Target, a bacterial ester cyclase: MLEKNFNEIPDLHFEVQLLVSNNIYLASRLRFDCTPQKDFLGLHINGKRVSFTENVFYQFNEGKIEQVWSVIDKLAIENQL

Starting nanobody: EVQLVESGGGLVQPGGSLRLSCTASGMTYNILGMGWYRQAPGNQRELAATIYVNGTTNYADSVKGRFTISRDKNTVYLQMNSLKPEDTAVYYCHLFRLIRHPDPEIYWGQGTQVTVSS

A model of the two together, with the target as the first chain:
């Protein structure tokens, strides 16, 4: 389901740029500013500090996550390398 | 992992007030939101209120204007005013953390009973 792995990002920090919700959906845009130490999303970042966004929608059913739709701005990361 | 401990439930007459609290402990980084769900016997668990890390709130229509959610670091509060018999339910603290492998996304408290009855 999820293709990203944040375990290799020791200084992970995020900011909420946009968040809209109702009883079953949460739509958000998150900005990350971090230093991935290993490959991330197939990119060889290896300790370079990068800033990028994720647009993510969550669908809840009885408070449990039922679906996740996520897009990470990988091109922005590439342009910083 | 995260542990959630709720308190503040009880028996109250219609029109009364209660304040619920829930404290998160353990690995409480990357919290996106905290809130309360409730479940009456025979019903599905439903949202009562959520507060997100940026201060955005969301309320079920059935509680708007009567319930107020607030958050102080790892503790979330639900002030419940003008309580009605239909508010009778077990209230569960809910914590939503950003998706991180291998950590789970959703954490629940044990539940605290709220009973509104004459």
């Amino acid at each position: 389901m999820l293709e990203k792995n944040f375990n290799e990002i020791p200084d992970l920090h995020f900011e909420v740029q946009l968040l809209v919700s109702n009883n079953i959906y949460l739509a958000s845009r998150l900005r990350f500013d971090c230093t991935p130490q290993k490959d991330f999303l197939g990119l060889h970042i290896n300790g370079k500090r990068v800033s990028f966004t994720e647009n993510v929608f969550y669908q809840f059913n009885e408070g449990k996550i039922e679906q996740v739709w996520s897009v990470i701005d990988k091109l922005a990361i590439e342009n910083q390398l | 992992e995260v542990q959630l401990v709720e308190s503040g439930g009880g028996l109250v007459q219609p029109g009364g007030s209660l304040r619920l609290s829930c404290t998160a402990s353990g690995m409480t980084y990357n919290i996106l939101g905290m809130g309360w769900y409730r479940q009456a016997p025979g019903n599905q668990r439903e949202l009562a209120a959520t507060i997100y890390v940026n201060g955005t709130t969301n309320y079920a229509d059935s509680v708007k204007g009567r319930f107020t959610i607030s958050r102080d670091k790892n503790t979330v509060y639900l002030q419940m005013n003008s309580l009605k018999p239909e508010d009778t339910a077990v209230y569960y603290c809910h914590l939503f953390r950003l998706i991180r492998h291998p950590d789970p996304e959703i954490y629940w408290g044990q539940g605290t009973q709220v009973t509104v009855s004459s």

The site spans several target strands and neighbouring loops. Initially, the nanobody's CDR1 meets target Phe14, CDR2 lies against target Val16, Leu19 and Leu26, and CDR3 covers a hydrophobic stretch including target Phe32, Tyr58 and Ile65. Framework residues touch target Asn23, Glu62 and Gly63.

Every structure and binding outcome here is a computational prediction, with no assay behind it. Each candidate is compared with the baseline, the best design so far. Residues belong to the nanobody unless marked as the target's, and numbering is sequential along each chain.

## Candidate 1: T56G and N58L

Problem: In CDR2, Thr56 touches target Leu19, and Asn58 hydrogen-bonds to the backbone of target Asn22. I'm curious: do T56G and N58L give a firmer predicted hold?

Solution: No, a looser one. Gly56 has no lasting contact, and Leu58 rests against target Ser21 and Asn22 without hydrogen bonding. Either loss could be responsible.

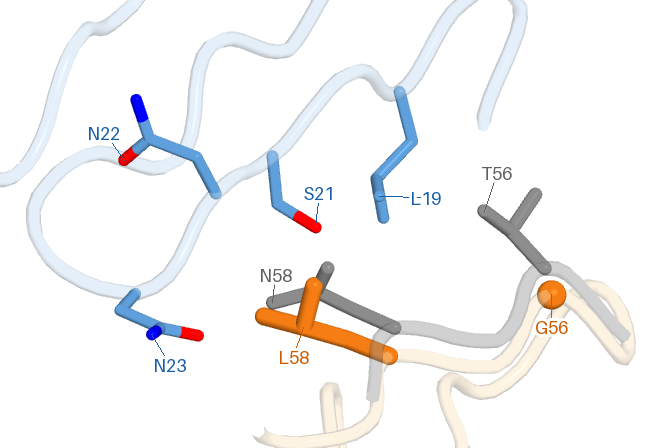
N58L and T56G near target Leu19, Ser21, Asn22 and Asn23, with old side chains gray, new ones orange and target residues blue. Dashes in these pictures mark polar contacts in a single prediction; a bond that most other predictions lack is treated as absent in the text.

## Candidate 2: N58H and P102M

Problem: Asn58 bonds to target Asn22, while CDR3's Pro102 only grazes target Asn7. Do N58H and P102M weaken predicted binding?

Solution: No, they strengthen it, and both enter the baseline. His58 hydrogen-bonds to the backbone and side chain of target Asn23. Met102 settles among target Ile9, Leu12, Phe32, Phe40, Phe52, Glu54 and Ile72. Flexible methionine plausibly suits this mostly greasy pocket, though the substitutions share the credit.

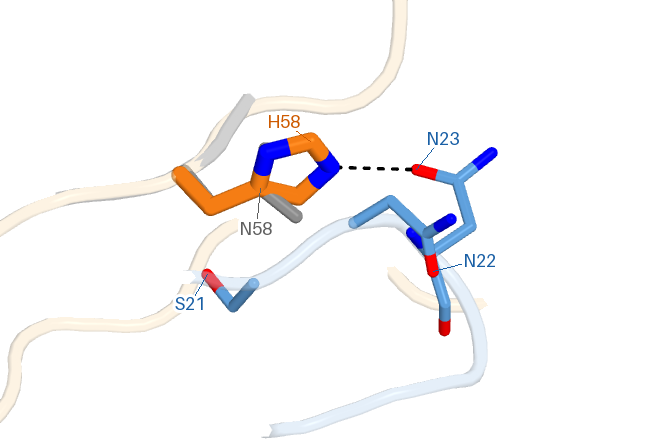
N58H beside target Ser21, Asn22 and Asn23.

## Candidate 3: F96L and I106V

Problem: In CDR3, Phe96 lies against target Leu26, Tyr58, Phe60 and Ile65, and Ile106 also touches target Ile65. Do F96L and I106V favor or disfavor binding in the model?

Solution: They favor it, and both are kept. Leu96 retains only target Phe60, and Val106 still meets target Ile65. Elsewhere, Leu32 reaches target Tyr58, and Arg100 meets target Ile9 and Pro10. Smaller side chains may let the surrounding loops settle closer.

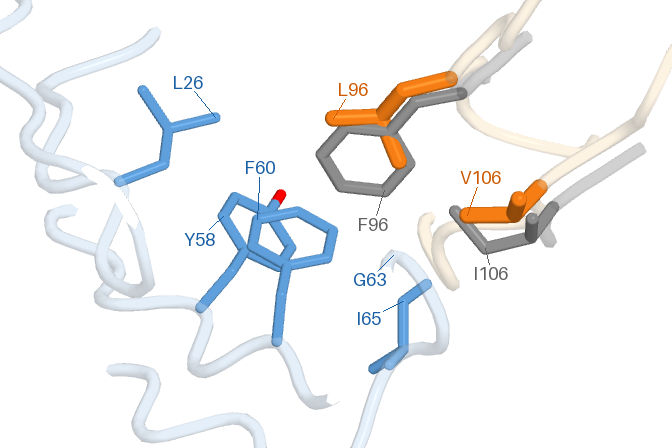
F96L and I106V with target Leu26, Tyr58, Phe60 and Ile65.

## Candidate 4: Y52F and L98M

Problem: CDR2's Tyr52 covers target Leu19, Ser21 and Leu26, and CDR3's Leu98 sits against target Phe14 and Phe32. Is predicted binding diminished with Y52F and L98M?

Solution: Yes, it is. Both replacements keep the same partners, so their own contacts don't explain it. The cost may be indirect: Leu32 loses target Leu26 and Tyr58, and Arg100 loses a backbone hydrogen bond with target Ile9.

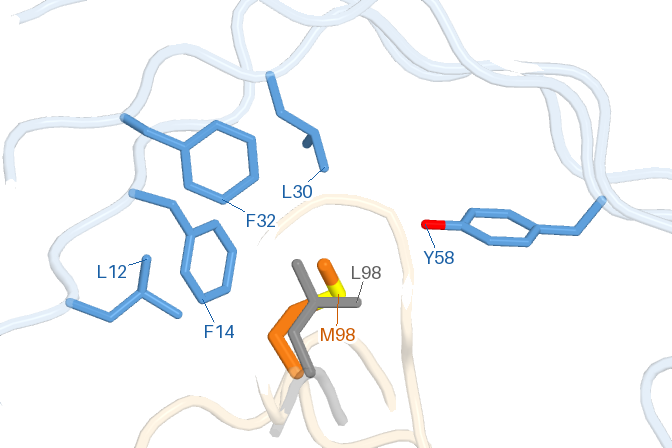
L98M among target Phe14, Leu30 and Phe32.

## Candidate 5: H58N and M102G

Problem: His58 bonds to target Asn23, and Met102 fills the pocket around target Phe40. Is the target held more firmly in the model after H58N and M102G?

Solution: No, less firmly. Asn58 still hydrogen-bonds to target Asn22 and Asn23, but Gly102 offers only a backbone bond to target Glu54. Losing methionine's hydrophobic packing is the likelier cause.

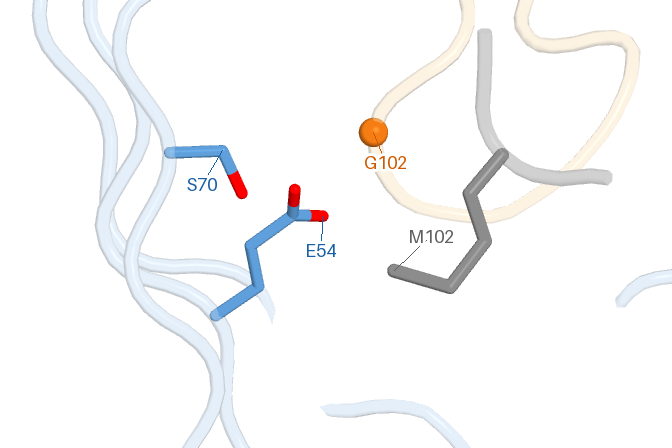
M102G near target Glu54 and Ser70, with the old binder laid onto the new pose.

## Candidate 6: Y52R and L98N

Problem: Tyr52 and Leu98 cover hydrophobic patches around target Leu19 and Phe14, respectively. Do Y52R and L98N make a weaker predicted binder?

Solution: Yes, a far weaker one, and the pose shifts. Arg52 keeps target Leu19 and Leu26, and Asn98 hydrogen-bonds to target Tyr58, but Asn54 and Thr56 lose their contacts. Burying charged or polar groups against greasy surfaces probably costs more than the new bonds repay.

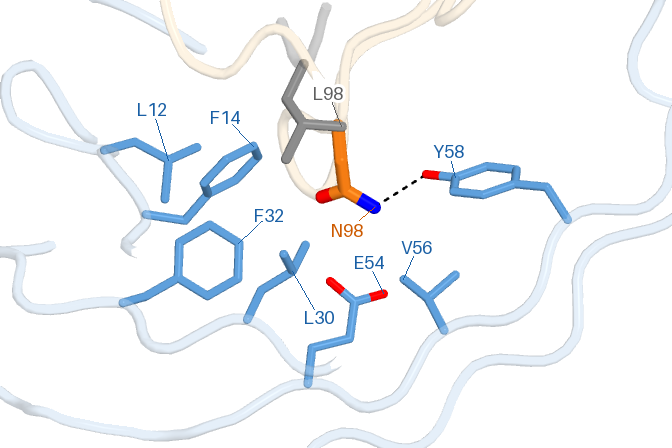
L98N near target Phe14, Leu30 and Tyr58.

## Candidate 7: N54G and L98Y

Problem: CDR2's Asn54 touches target Val16, and Leu98 meets target Phe14 and Phe32. Do N54G and L98Y help or hinder predicted binding?

Solution: They hinder it. Tyr98 adds packing and hydrogen-bonds to target Glu54 and Tyr58, but Gly54 makes no stable contact and Arg100 stops packing against target Ile9. The trimmed side chain or the bulky ring could be to blame.

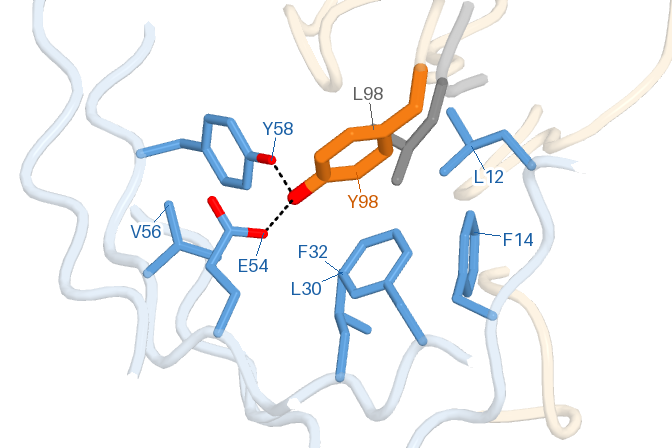
L98Y among target Phe14, Phe32, Glu54 and Tyr58.

## Candidate 8: H58Y and M102Y

Problem: His58 bonds to target Asn23, and Met102 occupies the hydrophobic pocket. Does predicted binding fall with H58Y and M102Y?

Solution: Yes, it falls. Tyr58 touches target Asn22 and Asn23 without hydrogen bonding. Tyr102 meets target Glu54, Ser70 and Ile72 but misses the pocket's phenylalanines, suggesting that a rigid ring cannot follow methionine's path.

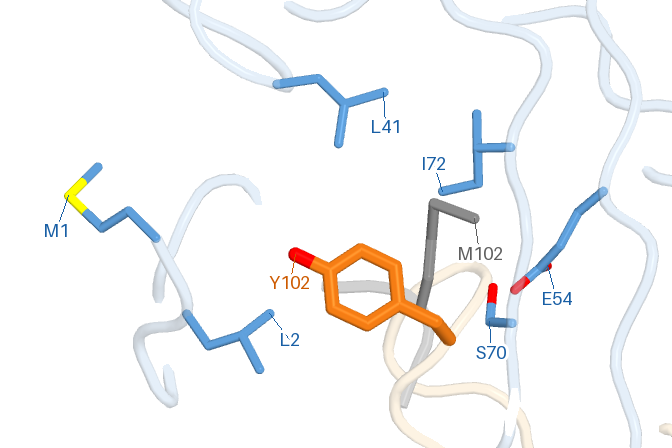
M102Y near target Glu54, Ser70 and Ile72, with the old binder laid onto the new pose.

## Candidate 9: L98Y and D103S

Problem: Leu98 contacts target Phe14 and Phe32, while CDR3's Asp103 has no regular partner. Would L98Y with D103S tighten the predicted grip?

Solution: No, it loosens. Ser103 also has no partner. Tyr98 gains packing and a hydrogen bond to target Glu54, but Arg100 loses its backbone bond with target Ile9. Both Tyr98 candidates disturb Arg100, hinting that the ring displaces the loop.

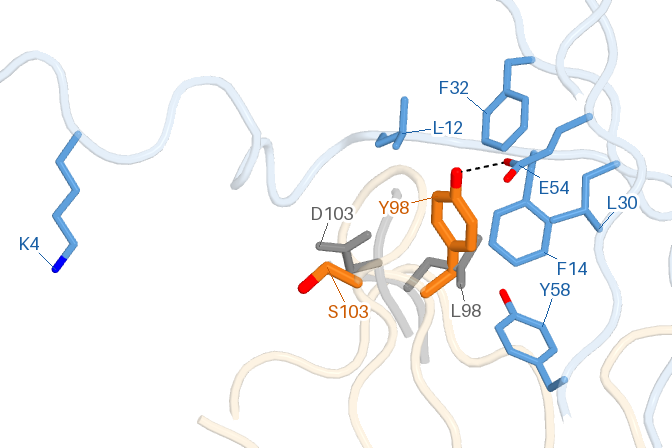
L98Y and D103S with target Lys4, Phe14, Phe32 and Glu54.

## Candidate 10: N30L and R100P

Problem: CDR1's Asn30 touches target Phe14 and hydrogen-bonds to the backbone of target Leu12. CDR3's Arg100 runs along target Glu8 to Pro10, pairing backbones with target Ile9. Do N30L and R100P weaken modelled binding?

Solution: Yes, they do. Leu30 packs against target Leu12 and Phe14, and Pro100 moves to target Phe6 and Phe32. Both hydrogen bonds disappear, a likely cost: leucine has no polar side chain, and proline has no backbone NH.

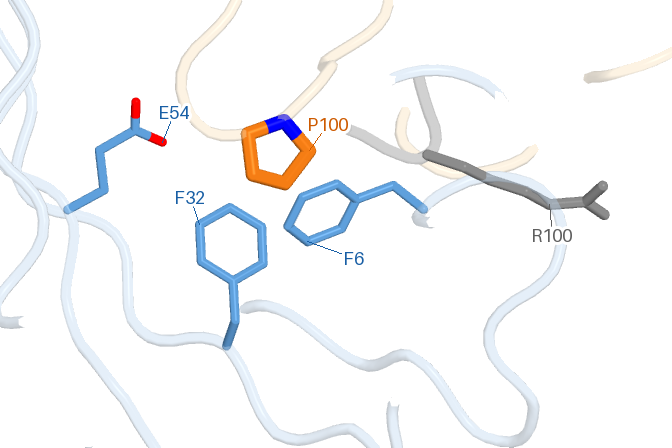
R100P near target Phe6 and Phe32, with the old binder laid onto the new pose.

## Candidate 11: N30L and H101F

Problem: Asn30 bonds to target Leu12, and CDR3's His101 touches target Asn7. Are N30L and H101F predicted to favor or disfavor binding?

Solution: They disfavor it. Leu30 again gives up the hydrogen bond. Phe101 reaches target Ile9, Phe40 and Phe52, while Arg100 loses target Glu8 and Ile9. The ring may pull CDR3 out of place, though N30L could also account for the decline.

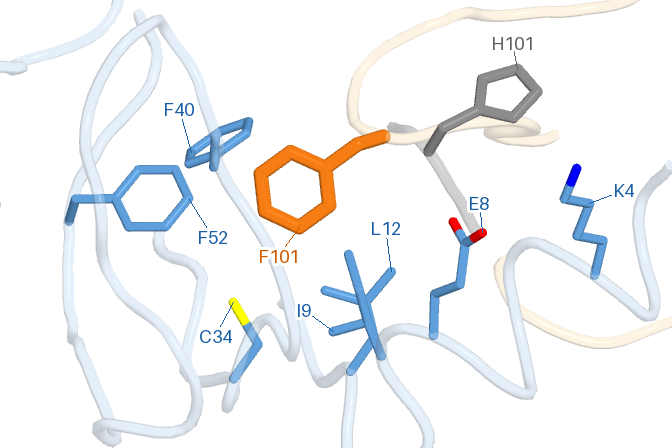
H101F near target Ile9, Phe40 and Phe52.

## Candidate 12: I31M and I99M

Problem: CDR1's Ile31 merely brushes target Phe14, as CDR3's Ile99 does target Leu12. Is predicted binding reduced by I31M and I99M?

Solution: No, it is about the same, and the baseline stands. Both methionines remain at the fringe, where exchanging hydrophobic side chains probably matters little.

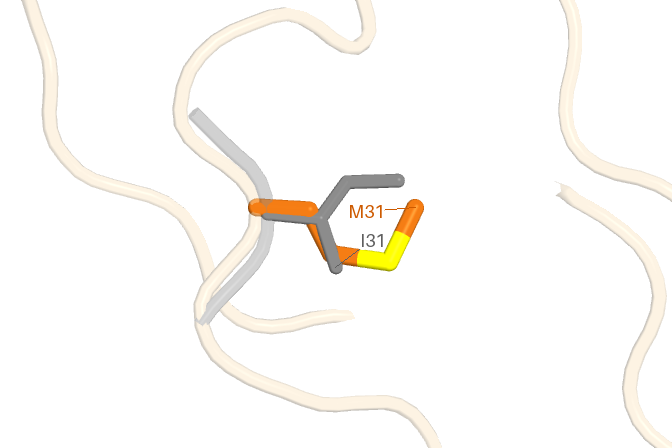
I31M, with no target residue close enough to draw.

## Candidate 13: H101N and E105S

Problem: His101 rests on target Asn7, and CDR3's Glu105 skims target Ile65. I wonder, do H101N and E105S give a firmer predicted hold?

Solution: Yes, firmer, and both join the baseline. Asn101 meets target Phe6, Ser105 has no steady partner, and Arg100 gains a backbone hydrogen bond with target Glu8. Closer backbone pairing may explain the gain, though neither substitution is tested alone.

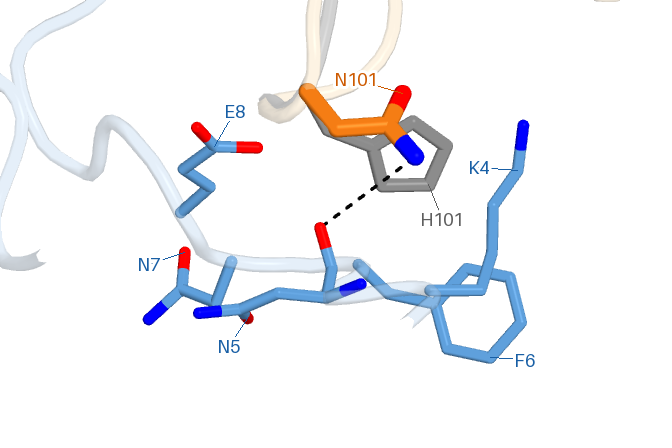
H101N beside target Phe6, Asn7 and Glu8.

## Candidate 14: I31F and N101R

Problem: Ile31 grazes target Phe14, and Asn101 touches target Phe6. Do I31F and N101R make the nanobody a weaker predicted binder?

Solution: Yes, much weaker. Phe31 and Arg101 keep those same contacts, but Arg100 loses its hydrogen bonds to the backbone of target Glu8, Ile9 and Pro10. A long, charged neighbour may disrupt that pairing, although Phe31 cannot be ruled out.

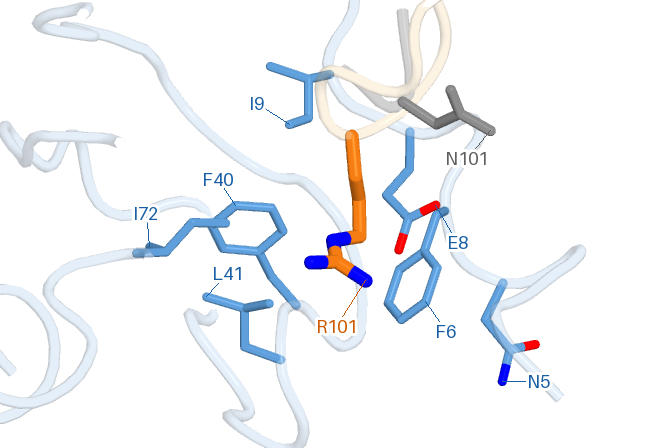
N101R near target Phe6, Glu8 and Ile9.

## Candidate 15: N101H and M102P

Problem: Asn101 meets target Phe6, and Met102 sits in its pocket. Does restoring the starting residues through N101H and M102P help or hurt modelled binding?

Solution: It hurts. His101 touches target Glu3 and bonds through its backbone to target Asn7, which Pro102 scarcely reaches. Methionine's lost packing and Arg100's lost bond with target Glu8 probably both contribute.

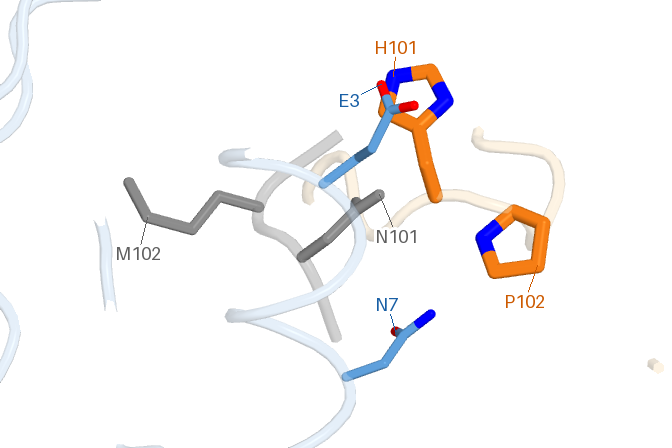
M102P and N101H near target Glu3 and Asn7, with the old binder laid onto the new pose.

## Candidate 16: H58N and N101H

Problem: His58 bonds to target Asn23, and Asn101 lies against target Phe6. Is predicted binding diminished by H58N and N101H?

Solution: Yes, diminished. Asn58 hydrogen-bonds to target Asn22 and Asn23, while His101 makes only glancing contact with target Phe6 and Asn7. Arg100 again loses its bond with target Glu8. Since Met102 stays, this suggests that position 58, position 101 or both matter in their own right.

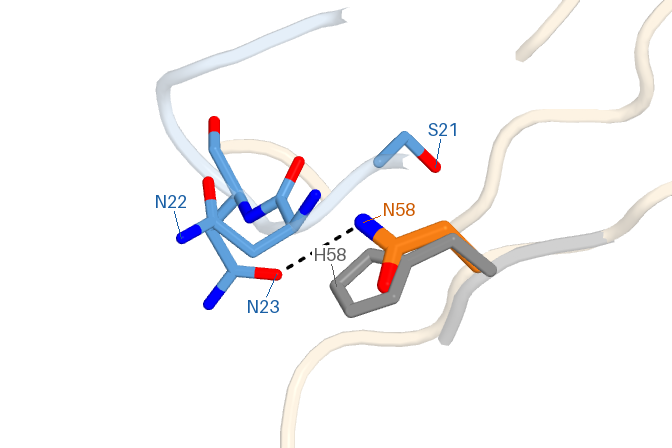
H58N beside target Ser21, Asn22 and Asn23.

## What this target wants

The best design is candidate 13, which carries N58H, F96L, H101N, P102M, E105S and I106V. It is predicted to bind far better than the starting nanobody, with a confidently modelled interface.

Final sequence: EVQLVESGGGLVQPGGSLRLSCTASGMTYNILGMGWYRQAPGNQRELAATIYVNGTTHYADSVKGRFTISRDKNTVYLQMNSLKPEDTAVYYCHLLRLIRNMDPSVYWGQGTQVTVSS

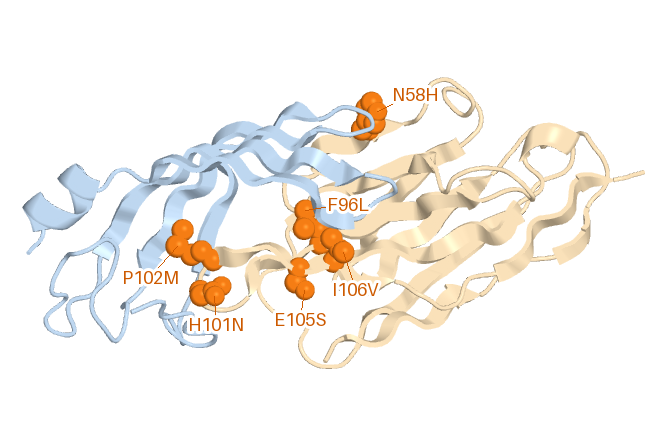
The final complex, with the target pale blue, the binder pale orange and side chains that differ from the start as orange spheres.

Because substitutions come in pairs, preferences at single positions are inferences. The predictions favor a flexible, hydrophobic Met102 in the pocket lined by target Phe32, Phe40 and Phe52, with Leu98 against target Phe14 and Phe32. They favor modest side chains at Leu96 and Val106, and a small, polar Asn101 that leaves Arg100 bonded to the backbone of target Glu8, Ile9 and Pro10.

Outside CDR3, they favor Tyr52 over the patch around target Leu19, with Asn54 and Thr56 retained alongside. Hydrogen-bonding side chains suit the target's loops: Asn30 for target Leu12, and His58 for target Asn23.

The predictions argue against glycine, proline or tyrosine at nanobody position 102, bulky or polar replacements at 98, arginine at 52, and large side chains at 101. Above all, they disfavor extra packing that comes at the expense of Arg100's backbone pairing.